# Fitting a minibinder to a DUF995 protein

This site on a DUF995 domain-containing protein from Hyphomicrobiales mixes aromatic and aliphatic side chains with charges of both signs. A binder has to cover the greasy parts while leaving polar groups either paired or in water.

Target sequence: MSMLQKMFLAVVLTGGIATAASAAGTNEPAGIETAKPMSSAEIYRLYNQNSWMWKAGAGYFSAKARRFTAWSRENGSPSFGTGRWFITETGKLCFNADWHAKTGTATAITCFSHRKKGGLIYQKREPDGEWYVFKSAPAQATDEFAKLRRGDYVRSQLGGIEMSVSKTR

Starting 84-residue minibinder: MENLEKITEEEDKELEKIIEELIKKGKIVESKEELKELYRILKKQGGYVFPLKNGKIVDLSANKIEEILDNNITELDLEKFVVE

Predicted starting complex, target first:
């Protein structure tokens, strides 16, 4: 992984998704040992045609051609991503995107593992993230699950972000 | 990251074309070369997941397609890839 790729991966994960994962702490959540990997169908239904709303951005999981689009202004640094999302046989939701920032472009693959037990959904950012409760039973407004919103909340932002990323004097 | 790779825009277009034909025909009755090309693309992403009109979810896993190729099967039948 190039220096630039590591930089974009850290920014994206730190910005919104890493914050949610940090809430899990150093201890694994209760029940994780007996939770089962979510099926590809369950993960598909969770993300398809939804936007995952981040602290300062969002990612959209399109049904059309499995397109993934995203924007971020984390730490005041505008960036946007375009690529594809997909689901692996090991219960992972991934997106492989080209990220564009003022400093350049980098390709990165980001993956999240999912397990379920009853109504609980657990998530872990790969490879080094920690398991945390993504969806409580019953669901809570503070769950990361609550940040999945039906529709494309990225497209309206891309024009402005693209302008912010382009180098005009 | 594991064995995942970026696919090109051209590979993405080819994949979507193949998927659209699979949905329309319910199967691929094509050459082993076409199945090898599908596998080459899917391997980069681990597979491809999509819904059918009846609500069932299909998971075209790269591993299952590899098994088809290893057994000299020239037909891919979508019903064998339904995961619900």
């Amino acid at each position: 992984m190039s220096m630039l790729q590591k930089m974009f991966l850290a920014v994206v994960l730190t910005g919104g998704i890493a914050t949610a994962a940090s809430a899990a702490g150093t201890n694994e959540p209760a029940g994780i040992e007996t939770a089962k990997p979510m099926s590809s169908a369950e993960i598909y239904r969770l993300y398809n045609q939804n936007s995952w709303m981040w602290k300062a951005g969002a990612g959209y999981f399109s049904a059309k051609a499995r397109r993934f689009t995203a924007w971020s202004r984390e730490n005041g640094s505008p960036s946007f991503g375009t690529g594809r999302w997909f689901i692996t046989e090991t219960g992972k939701l991934c997106f492989n995107a080209d990220w564009h920032a003022k400093t350049g472009t980098a390709t990165a693959i980001t993956c999240f593992s999912h397990r379920k037990k009853g109504g609980l959904i657990y998530q872990k950012r790969e490879p080094d993230g920690e398991w945390y409760v993504f969806k409580s039973a019953p669901a809570q407004a503070t769950d990361e699950f609550a940040k999945l919103r039906r529709g494309d909340y990225v497209r309206s932002q891309l024009g402005g972000i693209e302008m912010s990323v382009s180098k005009t004097r | 990251m594991e064995n995942l790779e970026k696919i090109t825009e051209e590979e993405d277009k080819e994949l979507e074309k193949i998927i659209e034909e699979l949905i329309k025909k319910g199967k691929i009755v094509e050459s082993k070369e076409e199945l090898k090309e599908l596998y080459r693309i899917l391997k980069k992403q681990g597979g491809y997941v999509f819904p059918l009109k009846n609500g069932k979810i299909v998971d075209l896993s790269a591993n299952k397609i590899e098994e088809i190729l290893d057994n000299n099967i020239t037909e891919l039948d979508l019903e064998k890839f339904v995961v619900e």

All structures and binding effects here were computed rather than measured. Each round made swaps in the template, the best binder so far, and was judged against it.

## Round 1: Pro51Gln+Glu84Asp

Binder Pro51 lay against target Tyr44, while the C-terminal Glu84 grazed target Ala41 and Arg45. The variant was predicted to bind much more strongly and became the template.

Gln51 stayed against Tyr44, and Asp84 met Ala41 and formed a salt bridge with Arg45. The shorter acid may have placed its charge better, although neither swap was tested alone.

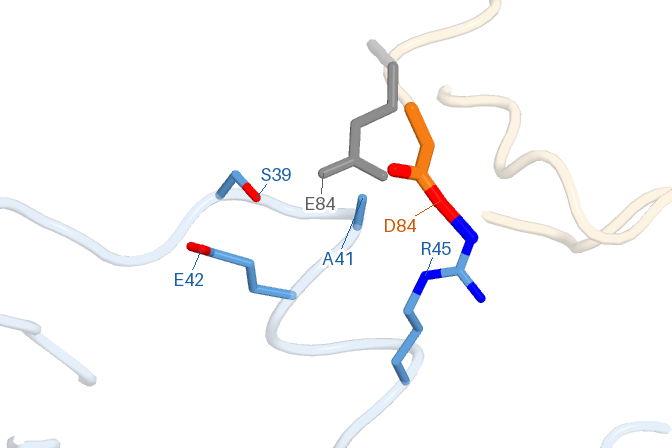
Glu84Asp, with the old side chain gray, the new one orange and target residues, including Ala41 and Arg45, blue. In every panel, a dashed line is a polar contact in that particular model; some don't hold up in repeat predictions, and the text doesn't count them.

## Round 2: Glu5Lys+Tyr48Phe+Asp59Phe

Loop residue Glu5 brushed target Ile109; on the binder's strands, Tyr48 leaned on target Arg66 and Asp59 hydrogen-bonded to target Ser40. In the computed evaluation, these swaps hurt binding badly and were dropped.

Lys5 and Phe48 kept the old contacts, and Phe59 touched target Ser40 and Glu89 without the hydrogen bond. Salt bridges to target Arg45 and Lys92 also vanished, so lost polar pairing may have contributed.

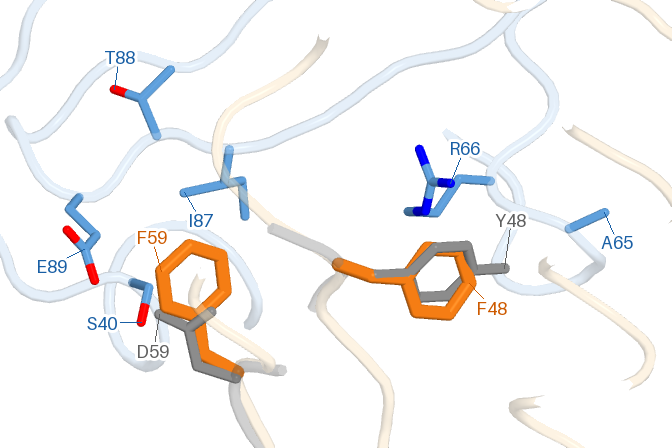
Asp59Phe and Tyr48Phe with target Ser40, Arg66 and Glu89.

## Round 3: Asp12Asn+Lys27Ser+Asp59Tyr

Asp12, in the binder's first helix, paired with target Arg66 and Arg84, Lys27 had no lasting contact, and Asp59 bonded to target Ser40. The combination was predicted to enhance affinity and was carried forward.

Asn12 retained only packing against Arg84, and Ser27 stayed clear. Tyr59 covered target Ser40, Ile87 and Glu89 and hydrogen-bonded to the backbone of Ile87, Thr88 and Glu89. Its ring and hydroxyl plausibly outweighed the lost salt bridges, though this round could not apportion credit.

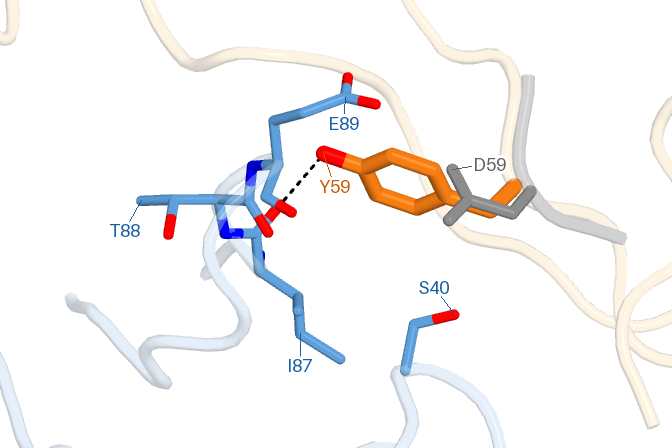
Asp59Tyr with target Ser40, Ile87, Thr88 and Glu89.

## Round 4: Asn63His

Asn63, in the binder's third helix, rested on target Glu89. The variant was expected to bind about as strongly, and the template stood. His63 only skimmed Glu89, suggesting that this contact mattered little.

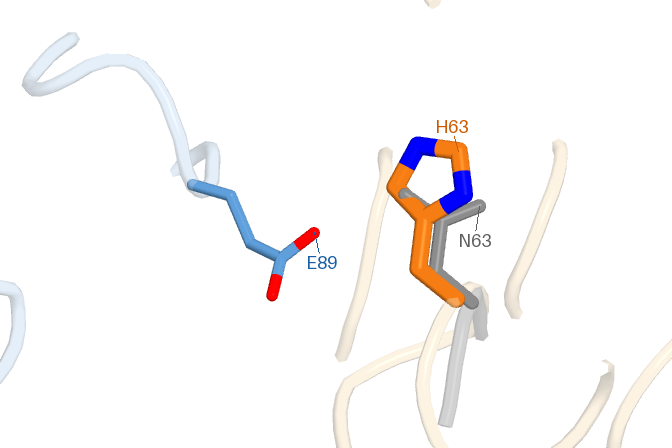
Asn63His beside target Glu89.

## Round 5: Phe50Ser+Val83Leu

Binder Phe50 grazed target Tyr44, and Val83 sat against target Ala41. Modelling indicated that the pair hurt binding severely, and it was discarded.

No reliable bound arrangement emerged. Removing a large aromatic from a strand may have undermined the binder's fold, but Leu83 could also have been responsible.

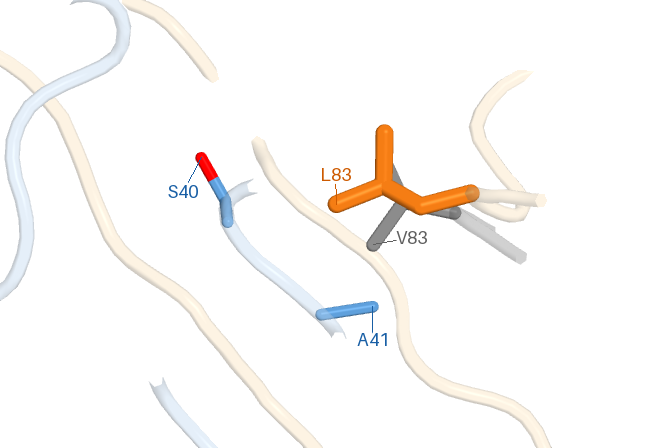
Val83Leu with target Ser40 and Ala41.

## Round 6: Val29Lys

Val29, on the binder's first strand, made no persistent contact with the target. The swap was predicted to enhance affinity and joined the template. Lys29 made none either, so the contacts did not explain the gain.

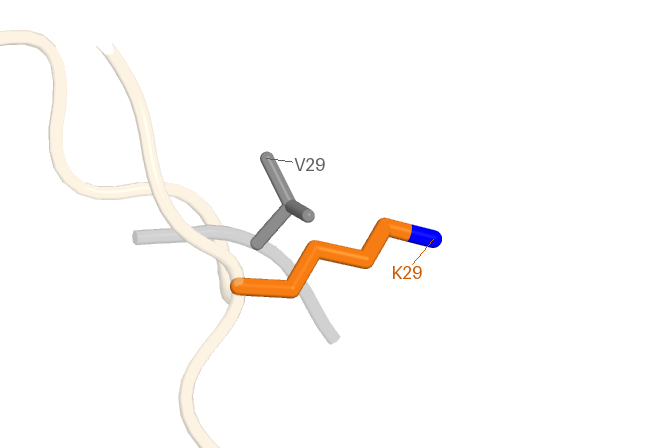
Val29Lys, with no target residue close enough to draw.

## Round 7: Tyr48Pro

Tyr48, on the binder's second strand, lay against target Arg66. The variant was predicted to bind less strongly and was set aside.

Pro48 still touched Arg66, but despite new contacts elsewhere, binder Tyr59 lost its packing against target Ile87. Proline lacks a backbone NH and may have distorted the strand.

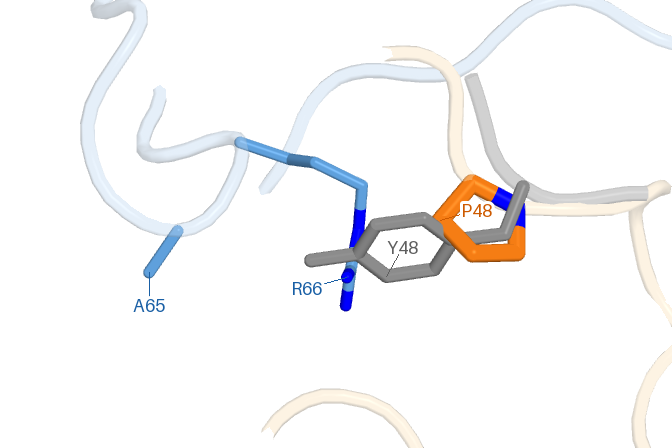
Tyr48Pro with target Ala65 and Arg66.

## Round 8: Leu4Met+Glu5Phe+Tyr59Arg

Binder Leu4 nestled among target Phe86, Thr88 and Ile109, Glu5 brushed that isoleucine, and Tyr59 covered target Ser40, Ile87 and Glu89. By calculation, the swaps hurt binding greatly and were rejected.

Met4 disengaged as Phe5 took over Phe86 and Ile109. Arg59 made hydrogen bonds but no longer packed against Ile87, hinting that polar contacts could not replace the ring.

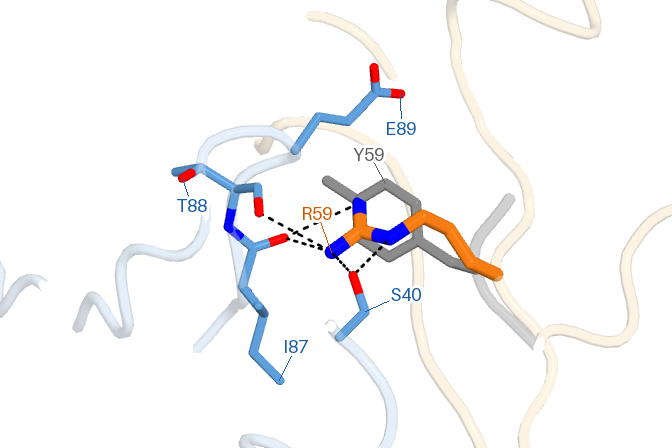
Tyr59Arg with target Ser40, Ile87, Thr88 and Glu89.

## Round 9: Glu5Asp+Glu9Pro+Asn12Ile

Binder Glu5 lightly touched target Ile109, while Glu9 formed a salt bridge with target Arg84 and Asn12 lay against that arginine. The trio was predicted to reduce affinity sharply and was not kept.

None of the new residues held a contact, and the binder shifted. Releasing Arg84 and putting proline into a helix were both plausible causes.

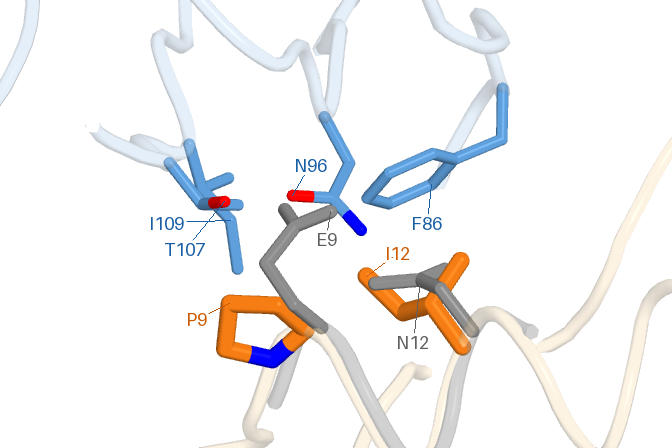
Asn12Ile and Glu9Pro near target Phe86, Asn96 and Ile109, with the old binder laid onto the new pose.

## Round 10: Lys6His+Tyr48His+Ser61Asn

Binder Lys6 touched target Asn96 and paired with target Asp98; Tyr48 met target Arg66, and Ser61 hydrogen-bonded to target Glu89. The variant was expected to bind far less strongly, leaving the template unchanged.

His48 added a hydrogen bond to Arg66 and Asn61 kept the one to Glu89, but His6 lacked the salt bridge. That loss, with binder Tyr59 no longer packing against target Ile87, may have dominated.

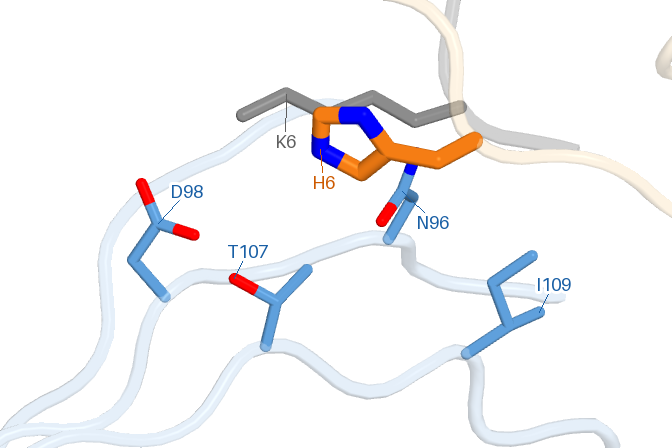
Lys6His with target Asn96, Asp98 and Thr107.

## Round 11: Lys6Phe+Asn12Asp

Binder Lys6 paired with target Asp98, and Asn12 rested on target Arg84. When modelled, the pair hurt binding and was dropped.

Phe6 spread over target Asn96, Thr107 and Ile109, while Asp12 regained salt bridges to target Arg66 and Arg84. These apparently did not repay the loss of lysine's charge pair.

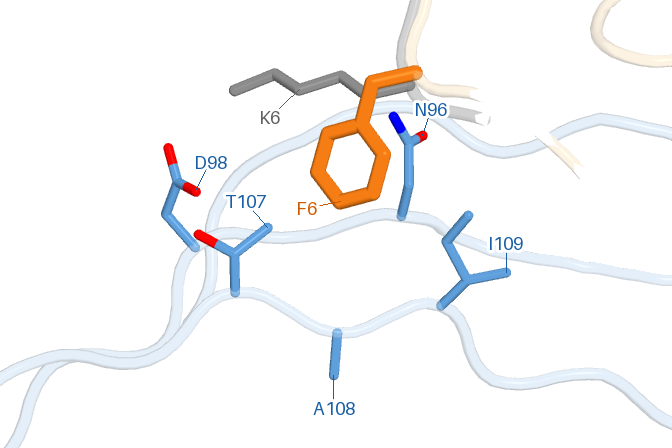
Lys6Phe with target Asn96, Asp98, Thr107 and Ile109.

## Round 12: Tyr59Phe

Besides its packing, binder Tyr59 hydrogen-bonded to the backbone of target Ile87 and Glu89. The swap was predicted to reduce affinity, so tyrosine stayed.

Phe59 still touched target Ser40 and Glu89 but lost those bonds and the Ile87 packing. Because only the hydroxyl was removed, this was the cleanest evidence of its value.

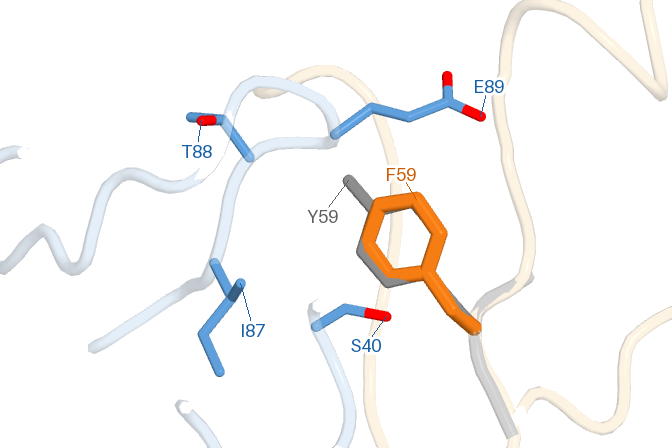
Tyr59Phe with target Ser40, Ile87, Thr88 and Glu89.

## Round 13: Phe50Ile+Gly55Asp

Binder Phe50 skimmed target Tyr44, and the backbone of Gly55 hydrogen-bonded to target Arg45. The variant was predicted to bind less strongly and was passed over.

Asp55 preserved the bond, while Ile50 had no stable contact. So small a change explained little; the cost may have lain within the binder's fold.

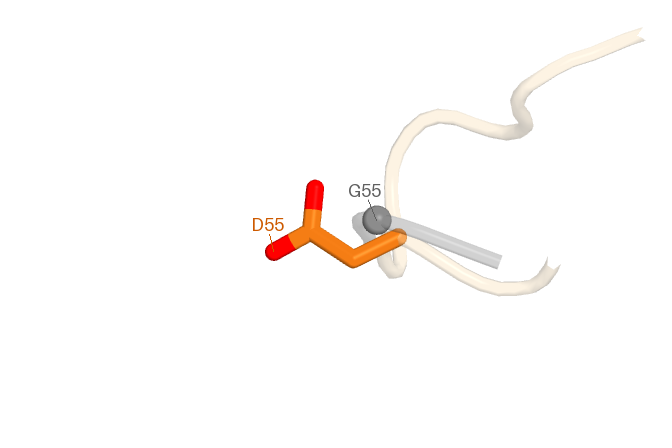
Gly55Asp, with no target residue near enough to draw.

## Round 14: Ala62Gly+Asp84Leu

Ala62, in the binder's third helix, had no lasting contact, and Asp84 by now only grazed target Ala41 and Arg45. In the calculations, the swaps hurt binding badly and were discarded.

Gly62 stayed clear, Leu84 brushed target Ala41 and Ile87, and the binder moved, breaking Val49's contact with Ile87 and Tyr59's bond to target Glu89. A loosened helix or the missing acid could have been responsible.

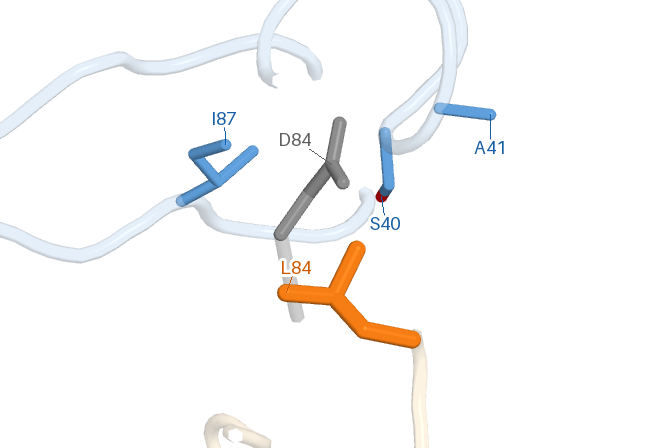
Asp84Leu near target Ser40, Ala41 and Ile87, with the old binder laid onto the new pose.

## Round 15: Ala62Leu

Binder Ala62 had no regular partner on the target. Leucine was predicted to reduce affinity greatly, so alanine remained.

Leu62 scarcely reached target Glu89. Hydrogen bonds appeared elsewhere, but binder Glu16 lost its salt bridge to target Arg84, and Tyr59 its packing against target Ile87. The added bulk perhaps disturbed the fit.

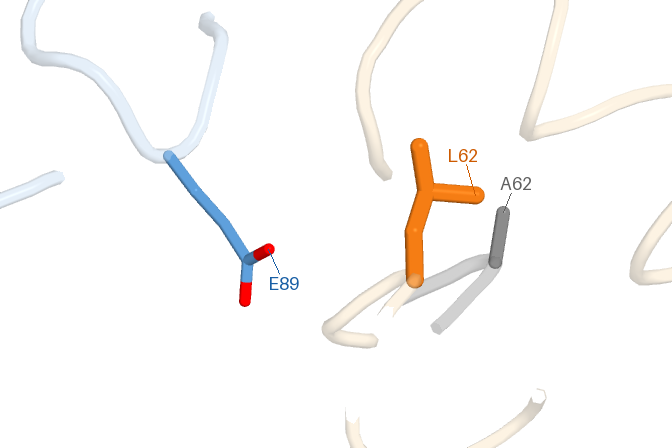
Ala62Leu beside target Glu89.

## Round 16: Val49Tyr+Gln51Phe+Tyr59Ala

Binder Val49 and Gln51 both met target Tyr44, while Val49 and Tyr59 shared target Ile87. The variant was expected to bind much less strongly and was rejected.

Tyr49 moved to target Arg66, Phe51 hardly reached Tyr44, and Ala59 lost contact. Enlarging two side chains while shrinking another seemingly rearranged how the strands met the target.

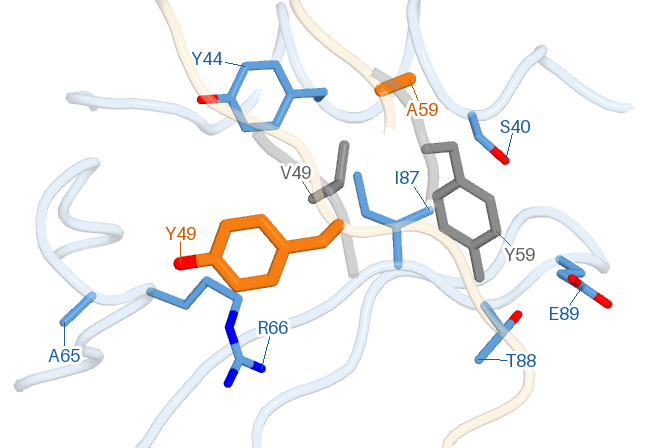
Tyr59Ala and Val49Tyr with target Tyr44, Arg66, Ile87 and Glu89.

## The resulting design

The best design, from round 6, carried Asp12Asn+Lys27Ser+Val29Lys+Pro51Gln+Asp59Tyr+Glu84Asp. It was predicted to bind far more strongly than the start, with a confidently modelled interface.

Final sequence: MENLEKITEEENKELEKIIEELIKKGSIKESKEELKELYRILKKQGGYVFQLKNGKIVYLSANKIEEILDNNITELDLEKFVVD

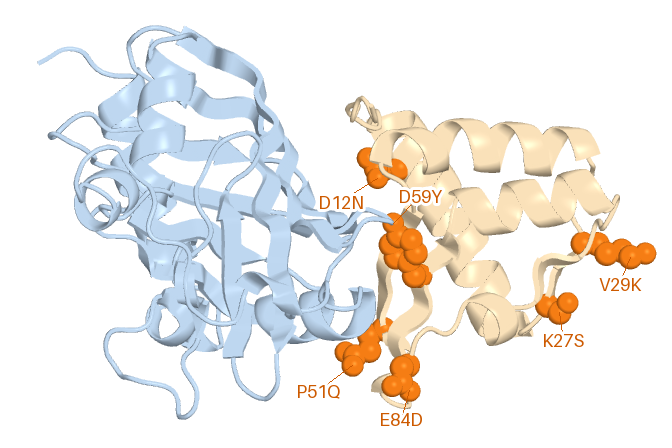
The final complex, with the target pale blue, the binder pale orange and side chains that differ from the start as orange spheres.

## What this target wants

The predictions favored tyrosine at binder position 59, its ring against target Ser40, Ile87 and Glu89 and its hydroxyl reaching the target backbone. Its packing against Ile87 disappeared in several designs predicted to be weaker, even when the swaps lay elsewhere.

Aliphatic side chains supplied much of the remaining packing: Leu4 on target Phe86 and Ile109, Val49 on target Tyr44 and Ile87, and the untested Ile57 on target Ala41 and Tyr44. Tyr48 covered target Arg66. The favored design also matched charges, with Lys6 opposite target Asp98, and Glu9 and Glu16 opposite target Arg84. Away from the interface, Lys29 was preferred to valine for unexplained reasons.

The predictions argued against proline at binder position 48, leucine at 62 and removal of the hydroxyl at 59. Less certainly, because the swaps came in groups, they discouraged glycine at 62 and replacing Leu4, Lys6, Glu9, Val49 or Phe50.